Side-chain changes in a nanobody against a Bacillales polyketide cyclase

The target was a polyketide cyclase from Bacillales, possibly a single domain of the protein. Its site combined helices, strands and loops, with a mix of hydrophobic and polar residues. Nothing here was measured: the structures and the effects on binding are all predictions.

Target sequence: MNGKEIYQVWMNAWNKDISILHDITDENCTVHQAKTEGKDSDSTKGVKALMDVVESAKYYFENVQMSPVVQPIAEGDYVSARWNFKGSYNGNMEGARAEKGKHVSFDGTDIFRIKNGKIKDYWVSSDVIDFMNQLEAF

Starting nanobody (VHH): QVQLQESGGGLVQAGGSLRLSCAGSGRSISDMVMAWFRQAPGKEREFVSSILSDGGSTVYRDSVKGRFTIARDNAANAVYLQMNSLKPEDTAVYYCAAFSIMTFKFYWGQGTQVTVSS

Modelled complex:
Amino acid sequence: MNGKEIYQVWMNAWNKDISILHDITDENCTVHQAKTEGKDSDSTKGVKALMDVVESAKYYFENVQMSPVVQPIAEGDYVSARWNFKGSYNGNMEGARAEKGKHVSFDGTDIFRIKNGKIKDYWVSSDVIDFMNQLEAF
Amino acid sequence: QVQLQESGGGLVQAGGSLRLSCAGSGRSISDMVMAWFRQAPGKEREFVSSILSDGGSTVYRDSVKGRFTIARDNAANAVYLQMNSLKPEDTAVYYCAAFSIMTFKFYWGQGTQVTVSS
Repeated sequence: MNGKEIYQVWMNAWNKDISILHDITDENCTVHQAKTEGKDSDSTKGVKALMDVVESAKYYFENVQMSPVVQPIAEGDYVSARWNFKGSYNGNMEGARAEKGKHVSFDGTDIFRIKNGKIKDYWVSSDVIDFMNQLEAF
Repeated sequence: QVQLQESGGGLVQAGGSLRLSCAGSGRSISDMVMAWFRQAPGKEREFVSSILSDGGSTVYRDSVKGRFTIARDNAANAVYLQMNSLKPEDTAVYYCAAFSIMTFKFYWGQGTQVTVSS
């Protein structure tokens, strides 16, 4: 499966069925943080790492829809897109002052590294200022 | 997983100052939104201040604005809360919190007691 096809499955995992991530995720897949210290950690790997991204977001939002703003661009082993996240805030974020039911929409960009037709690495950056303003968080 | 540990709480007279520290370990906080919350006895935990990963975007609860200053030092993997002109109503357990927008995970410290006597 090429990078663009994998990106479509990623969107479908968000929008339809998270279990399809089992089909496209390497057993050692890593979700990367901005800086990882060289210490041993309890970092989750494989499909659970990607499922945790989706599930953690859905803990705070209902009716989540992900869509491309910039269609996936693939080069070599990498695929990247700019996405839009839409959802309804469910009130679960401590410190956020937005009311339950507030509709949010914010953008971000992600990059996958693909190896042997499966996701091996994931990086994401979100428009965090926009996100926080909409939730009146912080 | 990031572990957060607060320090610097204590007893202080009204009008005084304290500086709270929050040390992160196990993982870098440089890509996280860092925040302080507080909880007074019998009340719900409330937001105090936050600072975005860029270090320049800060938010304060209205009742502390102008008196408290949040800062971060990513090289030290730490965040701070300078509390000036303290009032008895600032008495609470203060909690450090981190939020990863990338994974939508929220992490909490154990809290440090601040007591402001009149």

Numbering runs sequentially along each chain, without an antibody scheme. Substitutions are always in the nanobody, and each candidate was compared with the baseline, the best design up to that point. The starting nanobody had no reliably modelled position on the target.

The first candidate, T103Y/F106W in CDR3, was predicted to diminish binding. Both substitutions added aromatic bulk, but the nanobody still lacked a dependable pose, so contacts could not explain the decline.

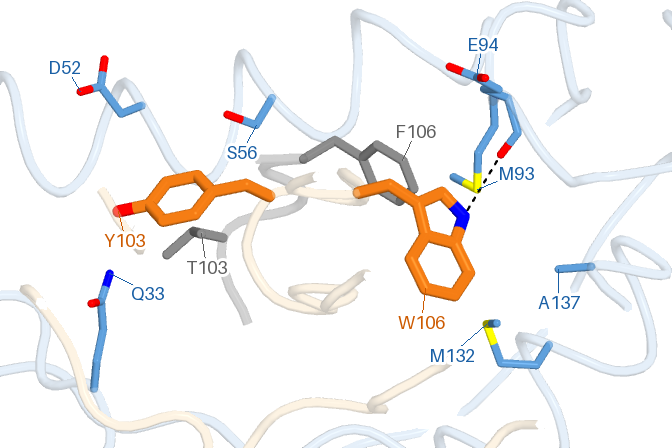
T103Y/F106W near target Q33, S56, M93 and M132, with old side chains in gray, new ones in orange and target residues in blue. Throughout, dashed lines are the polar contacts of just the one model drawn; the text counts only contacts that most of the models share.

D31Y/V59A left predicted binding about unchanged. It traded an acid for an aromatic ring in CDR1 and trimmed a valine in CDR2. The placement remained uncertain, and the starting design stayed the baseline.

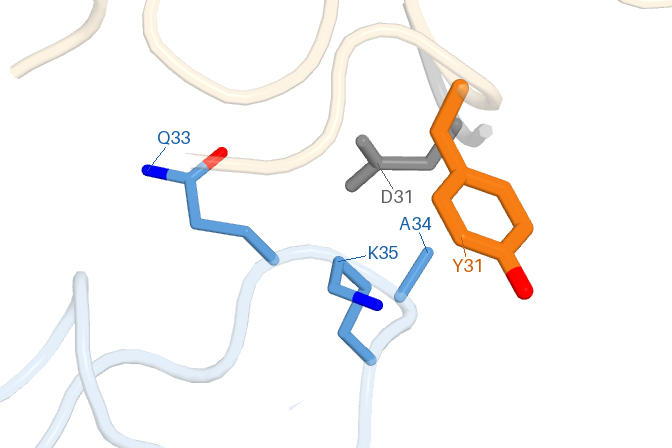
D31Y with target Q33, A34 and K35.

Back in CDR3, I101D/F104L was computed to be unfavorable. It replaced a hydrophobic side chain with a negative charge and a ring with a smaller aliphatic group. Without a trustworthy pose, neither could be tied to a particular contact.

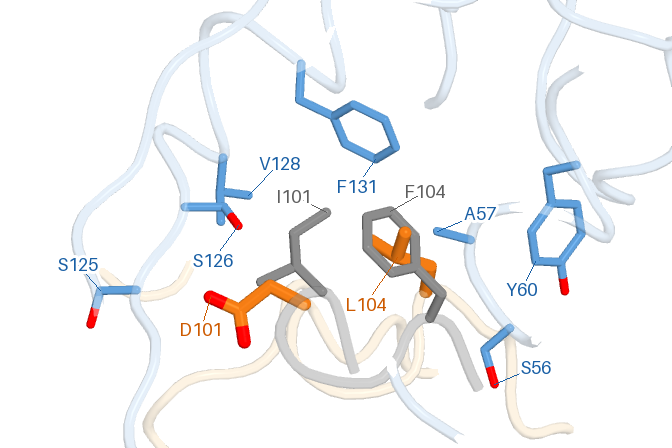
I101D/F104L beside target S56, Y60, S126 and V128.

F99I/I101K, also in CDR3, was predicted to diminish binding. This removed a ring at 99 and put a positive charge at 101. Again no clear binding mode emerged to suggest a reason.

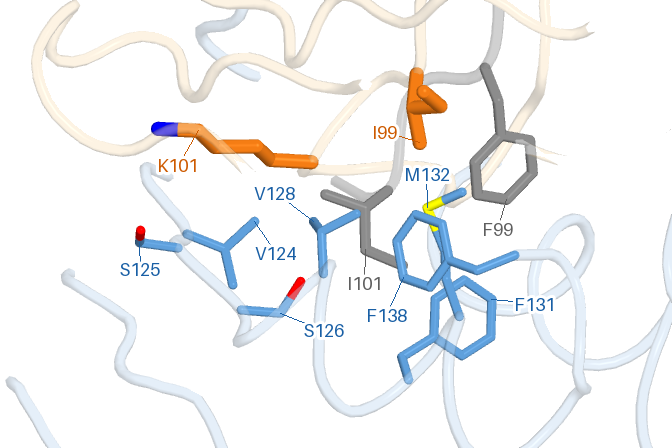
F99I/I101K with target S126, V128, F131 and M132.

M102I/F104L was predicted to boost binding and became the baseline. The nanobody now had a well-defined pose. Its I102 rested against target Q33 and V124, while L104 met target S56, A57, Y60 and F131 and hydrogen-bonded to Y60 through its backbone. Compact, branched side chains plausibly fitted here better than a flexible methionine and a broad ring. F104L had already appeared in an unfavorable pair, so the gain could not be assigned to it alone.

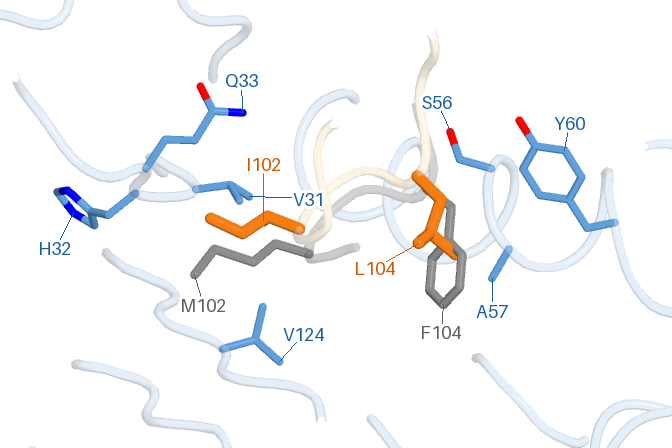
M102I/F104L among target Q33, S56, A57, Y60 and V124.

I101S/T103Y was computed to be favorable, and both substitutions were carried forward. S101 kept the isoleucine's contact with target V128 and added a hydrogen bond from its backbone to target S126. Y103 retained the threonine's backbone bond to target S56, and now also lay against the helical residues D52, V53 and S56. Tyrosine can offer such a partly polar surface both a flat face and a hydroxyl.

Nearby, nanobody F99 gained contact with target V128 and M132, and nanobody L104 with target F106. Nanobody V33 and V59 lost target F138, and F37 lost target E94. The smaller residue at 101 may have let CDR3 settle differently.

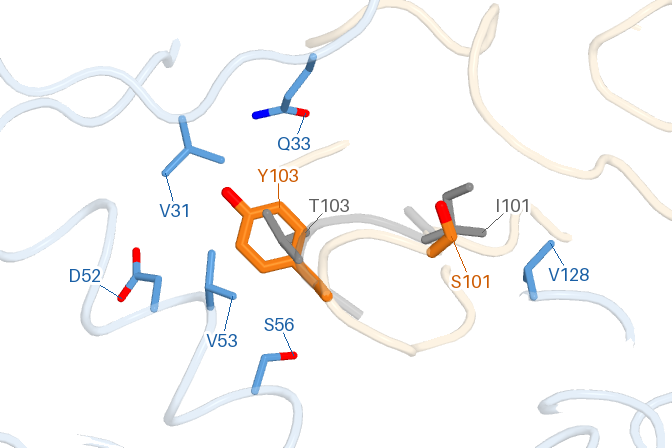
I101S/T103Y with target D52, V53, S56 and V128.

G26I/S50T was predicted to boost binding and gave the next baseline. In CDR1, the glycine had only grazed target S41 and D42, whereas I26 hydrogen-bonded to S41 through its backbone. In CDR2, a marginal contact with target F138 became real packing, consistent with threonine's extra methyl reaching the ring. Nanobody F99 also picked up target M93.

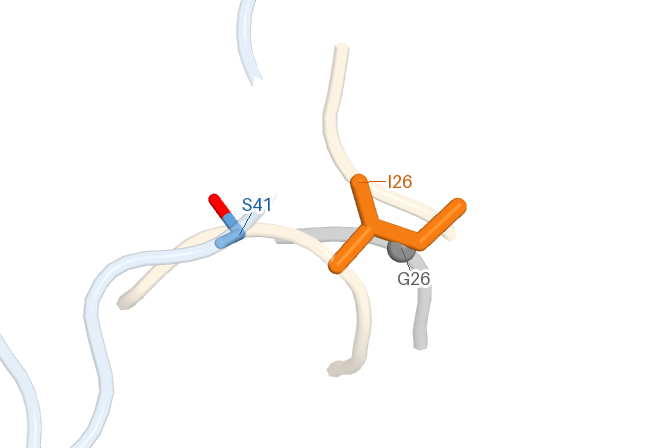
G26I next to target S41.

For S28L/I102Q, the computed effect was strongly unfavorable. CDR1 residue 28 still touched target A34 and T36. Q102 kept target Q33 and V124 and added a hydrogen bond to the backbone of H32. However, nanobody R27 lost target Q33, D31 lost its bond to target A34, and S101 lost its bond to target S126. A polar amide may have suited the spot beside V124 poorly, though the leucine could also have contributed.

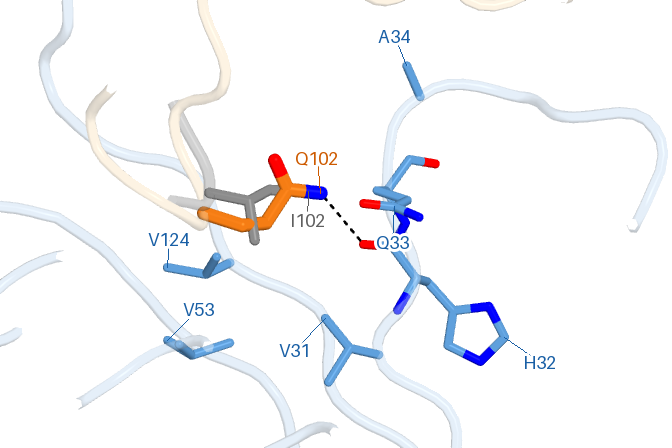
I102Q with target H32, Q33 and V124.

D31N/F106W was computed to be favorable and was adopted. Nanobody D31 had touched target A34 and bonded to its backbone, while N31 made no persistent contact. Nanobody W106 kept the phenylalanine's packing against target M93 and M132, gave up packing with G95 and A137, and hydrogen-bonded to the A137 backbone. Framework W108 also lost target G95. Tryptophan has a ring NH that phenylalanine lacks, so it may suit a hydrophobic patch edged by a backbone carbonyl. Removing the charge at 31 might have helped too. Both F106W and T103Y were now in the baseline, although together they had been unfavorable in the starting design.

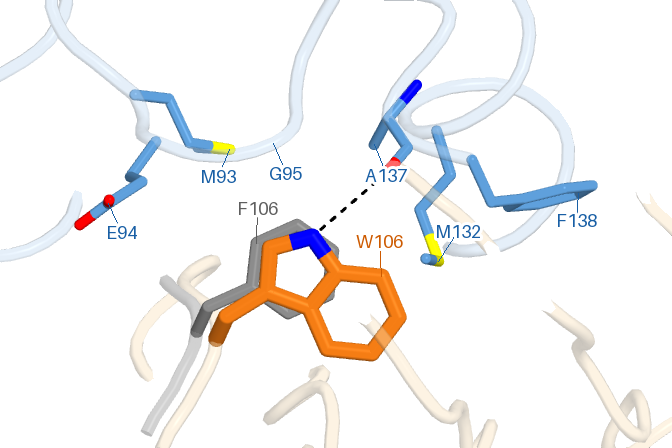
F106W among target M93, G95, M132 and A137.

L52G/Y103S was predicted to diminish binding sharply. The pose was no longer reliable. Nanobody L52 had leaned on target F138 and Y103 on target D52, V53 and S56, so shrinking both probably removed support at separate patches. An earlier baseline had held its pose with threonine at 103, so a small residue there need not have been the whole cause.

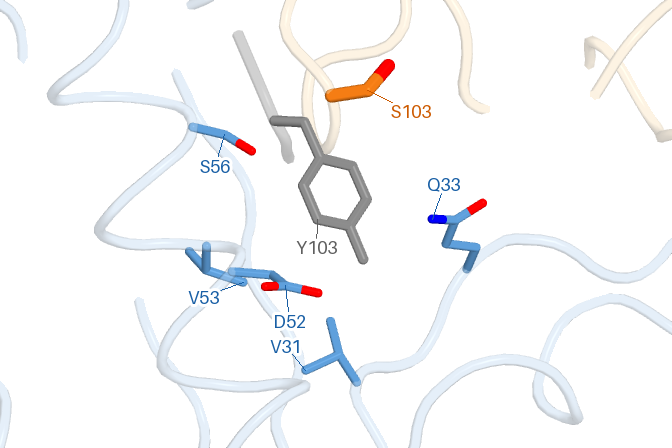
Y103S with target D52, V53 and S56.

With Y103W/K105L, the computed result was very unfavorable, and the placement again became uncertain. Tryptophan may have been too large for the tyrosine's place on the helix. Leucine also removed the charge and long chain of nanobody K105, which had lain against target Y60. Either could have been responsible.

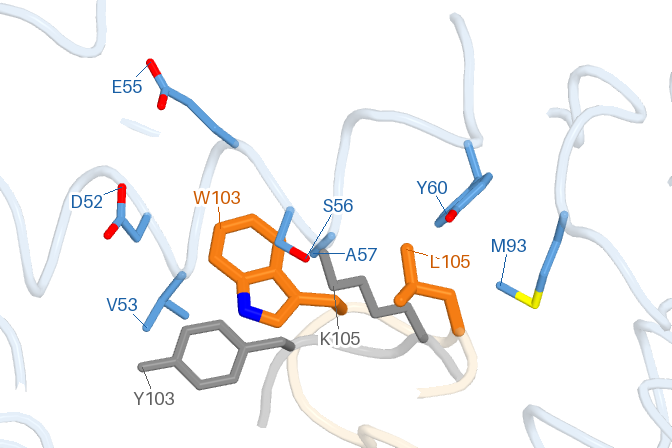
Y103W/K105L, laid onto the earlier design's pose, with target D52, V53, S56 and Y60.

S53T/F99Y was predicted to diminish binding greatly. In CDR2, residue 53 went from brushing target I129 to having no lasting contact. Y99 met the same target residues as phenylalanine, namely M93, V128, F131 and M132, but nanobody W106 lost its bond to target A137. These neighbors are all hydrophobic, so the added hydroxyl may have been buried without a good partner.

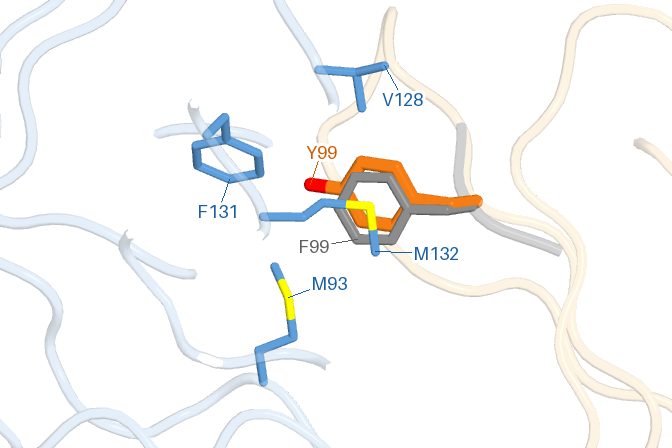
F99Y surrounded by target M93, V128, F131 and M132.

L52F/I102V was computed to be unfavorable. Nanobody F52 kept target F138 and reached I129 as well, but T50 lost F138, perhaps displaced by the larger ring. V102 retained target Q33 and V124, although with one carbon fewer it may have filled the space less well.

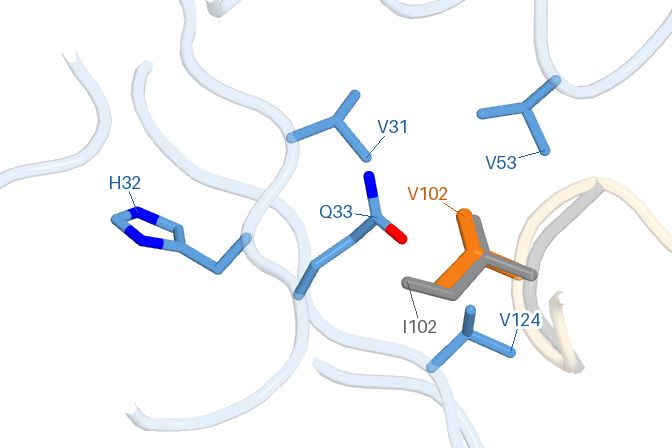
I102V with target Q33, V53 and V124.

A drop in binding was predicted for V59I/S101R. Nanobody I59 still touched target F138, and R101 kept both the backbone bond to target S126 and the packing against V128. The contacts therefore did not explain the outcome, although a long charged side chain beside V128 could carry a cost.

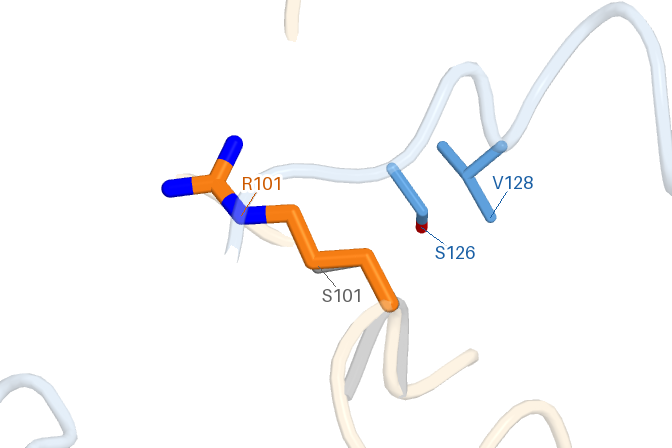
S101R beside target S126 and V128.

I102Y/L104F was computed to be highly unfavorable. Y102 added target V31 and H32 to the isoleucine's partners and bonded to the H32 backbone. F104 added target Y60 to A57, F106 and F131, and nanobody W108 gained a hydrogen bond to target E94. Meanwhile nanobody R27, F37 and R45 lost their packing against target Q33, G95 and E94, respectively. The bigger rings may have shifted the nanobody, gaining local contacts at the expense of the overall fit.

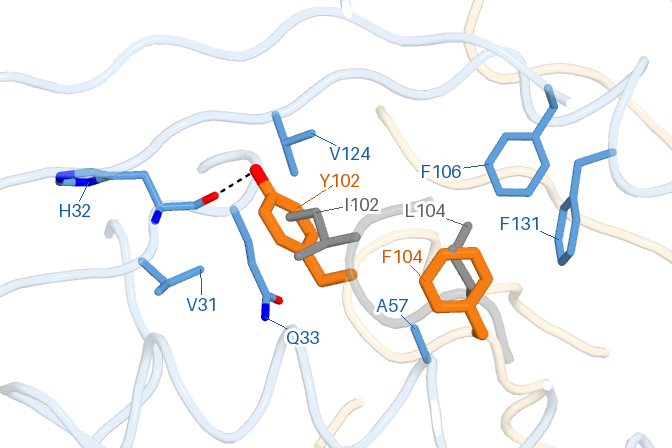
I102Y/L104F with target H32, Q33, A57, F106 and F131.

S28A/F99W was predicted to diminish binding severely. Residue 28 lost its faint contact with target T36, and W99 kept the phenylalanine's hydrophobic neighbors. Nanobody I102 gained target V31, but V33 lost target M132, L52 lost target F138, and S101 lost its bond to target S126. That pattern suggested the larger ring was pushing the surrounding interface apart.

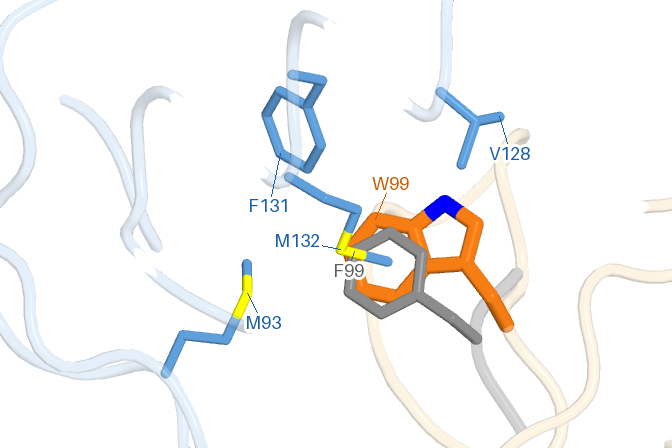
F99W with target M93, V128, F131 and M132.

For S28K/S101V, the prediction was markedly unfavorable. Nanobody K28, where serine had only skimmed target T36, packed against A34 and K35 and formed a backbone-to-backbone bond with A34. Nanobody I26 gained backbone bonds with target T36. V101 kept the serine's contacts, but W106 lost its bond to target A137. A lysine beside target K35 or a branched residue at 101 may have been costly, though the contacts did not settle which.

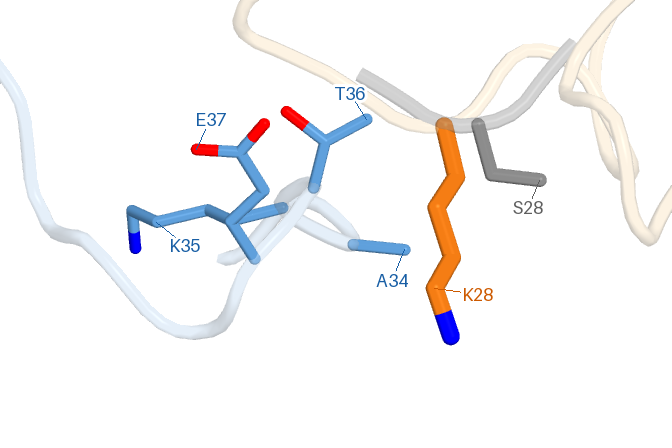
S28K alongside target A34, K35, T36 and E37.

The best design overall was the baseline reached with D31N/F106W, which carried G26I/D31N/S50T/I101S/M102I/T103Y/F104L/F106W. It had a confidently modelled interface and was predicted to bind far better than the start.

Final sequence: QVQLQESGGGLVQAGGSLRLSCAGSIRSISNMVMAWFRQAPGKEREFVSTILSDGGSTVYRDSVKGRFTIARDNAANAVYLQMNSLKPEDTAVYYCAAFSSIYLKWYWGQGTQVTVSS

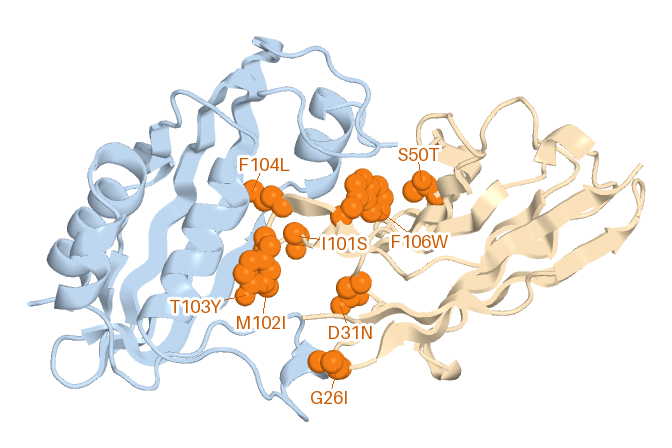
The final complex, with the target in pale blue, the nanobody in pale orange and side chains that differ from the start as orange spheres.

For this target, the predictions favored an interface carried mainly by a closely fitted CDR3. Since substitutions came in pairs, the preferences at single positions are inferences. They pointed to phenylalanine at 99 among target M93, V128, F131 and M132, and a small serine at 101 with its backbone bonded to target S126. Medium aliphatic side chains were favored at 102, against target Q33 and V124, and at 104, against target A57, F106 and F131. Tyrosine at 103 covered target D52, V53 and S56, lysine at 105 lay on target Y60, and tryptophan at 106 combined methionine packing with a bond to the target A137 backbone.

Around that core, the favored design surrounded target F138 with nanobody F47, T50, L52 and V59, and set D54 against target I129. Nanobody R27 and V33 touched target Q33 and M132. The framework held the target's E94 and G95 loop through F37, W108 and a salt bridge from R45 to E94.

The predictions argued against a hydroxyl or extra bulk at 99, charge or branching at 101, polar or aromatic residues at 102, and even trimming 102 to valine. Candidates that replaced S28, L52 or Y103 also fared worse. Above all, they did not favor adding contacts for their own sake: new hydrogen bonds and larger rings repeatedly came with lower predicted binding when established contacts, such as the bonds to target S126 or A137, were lost.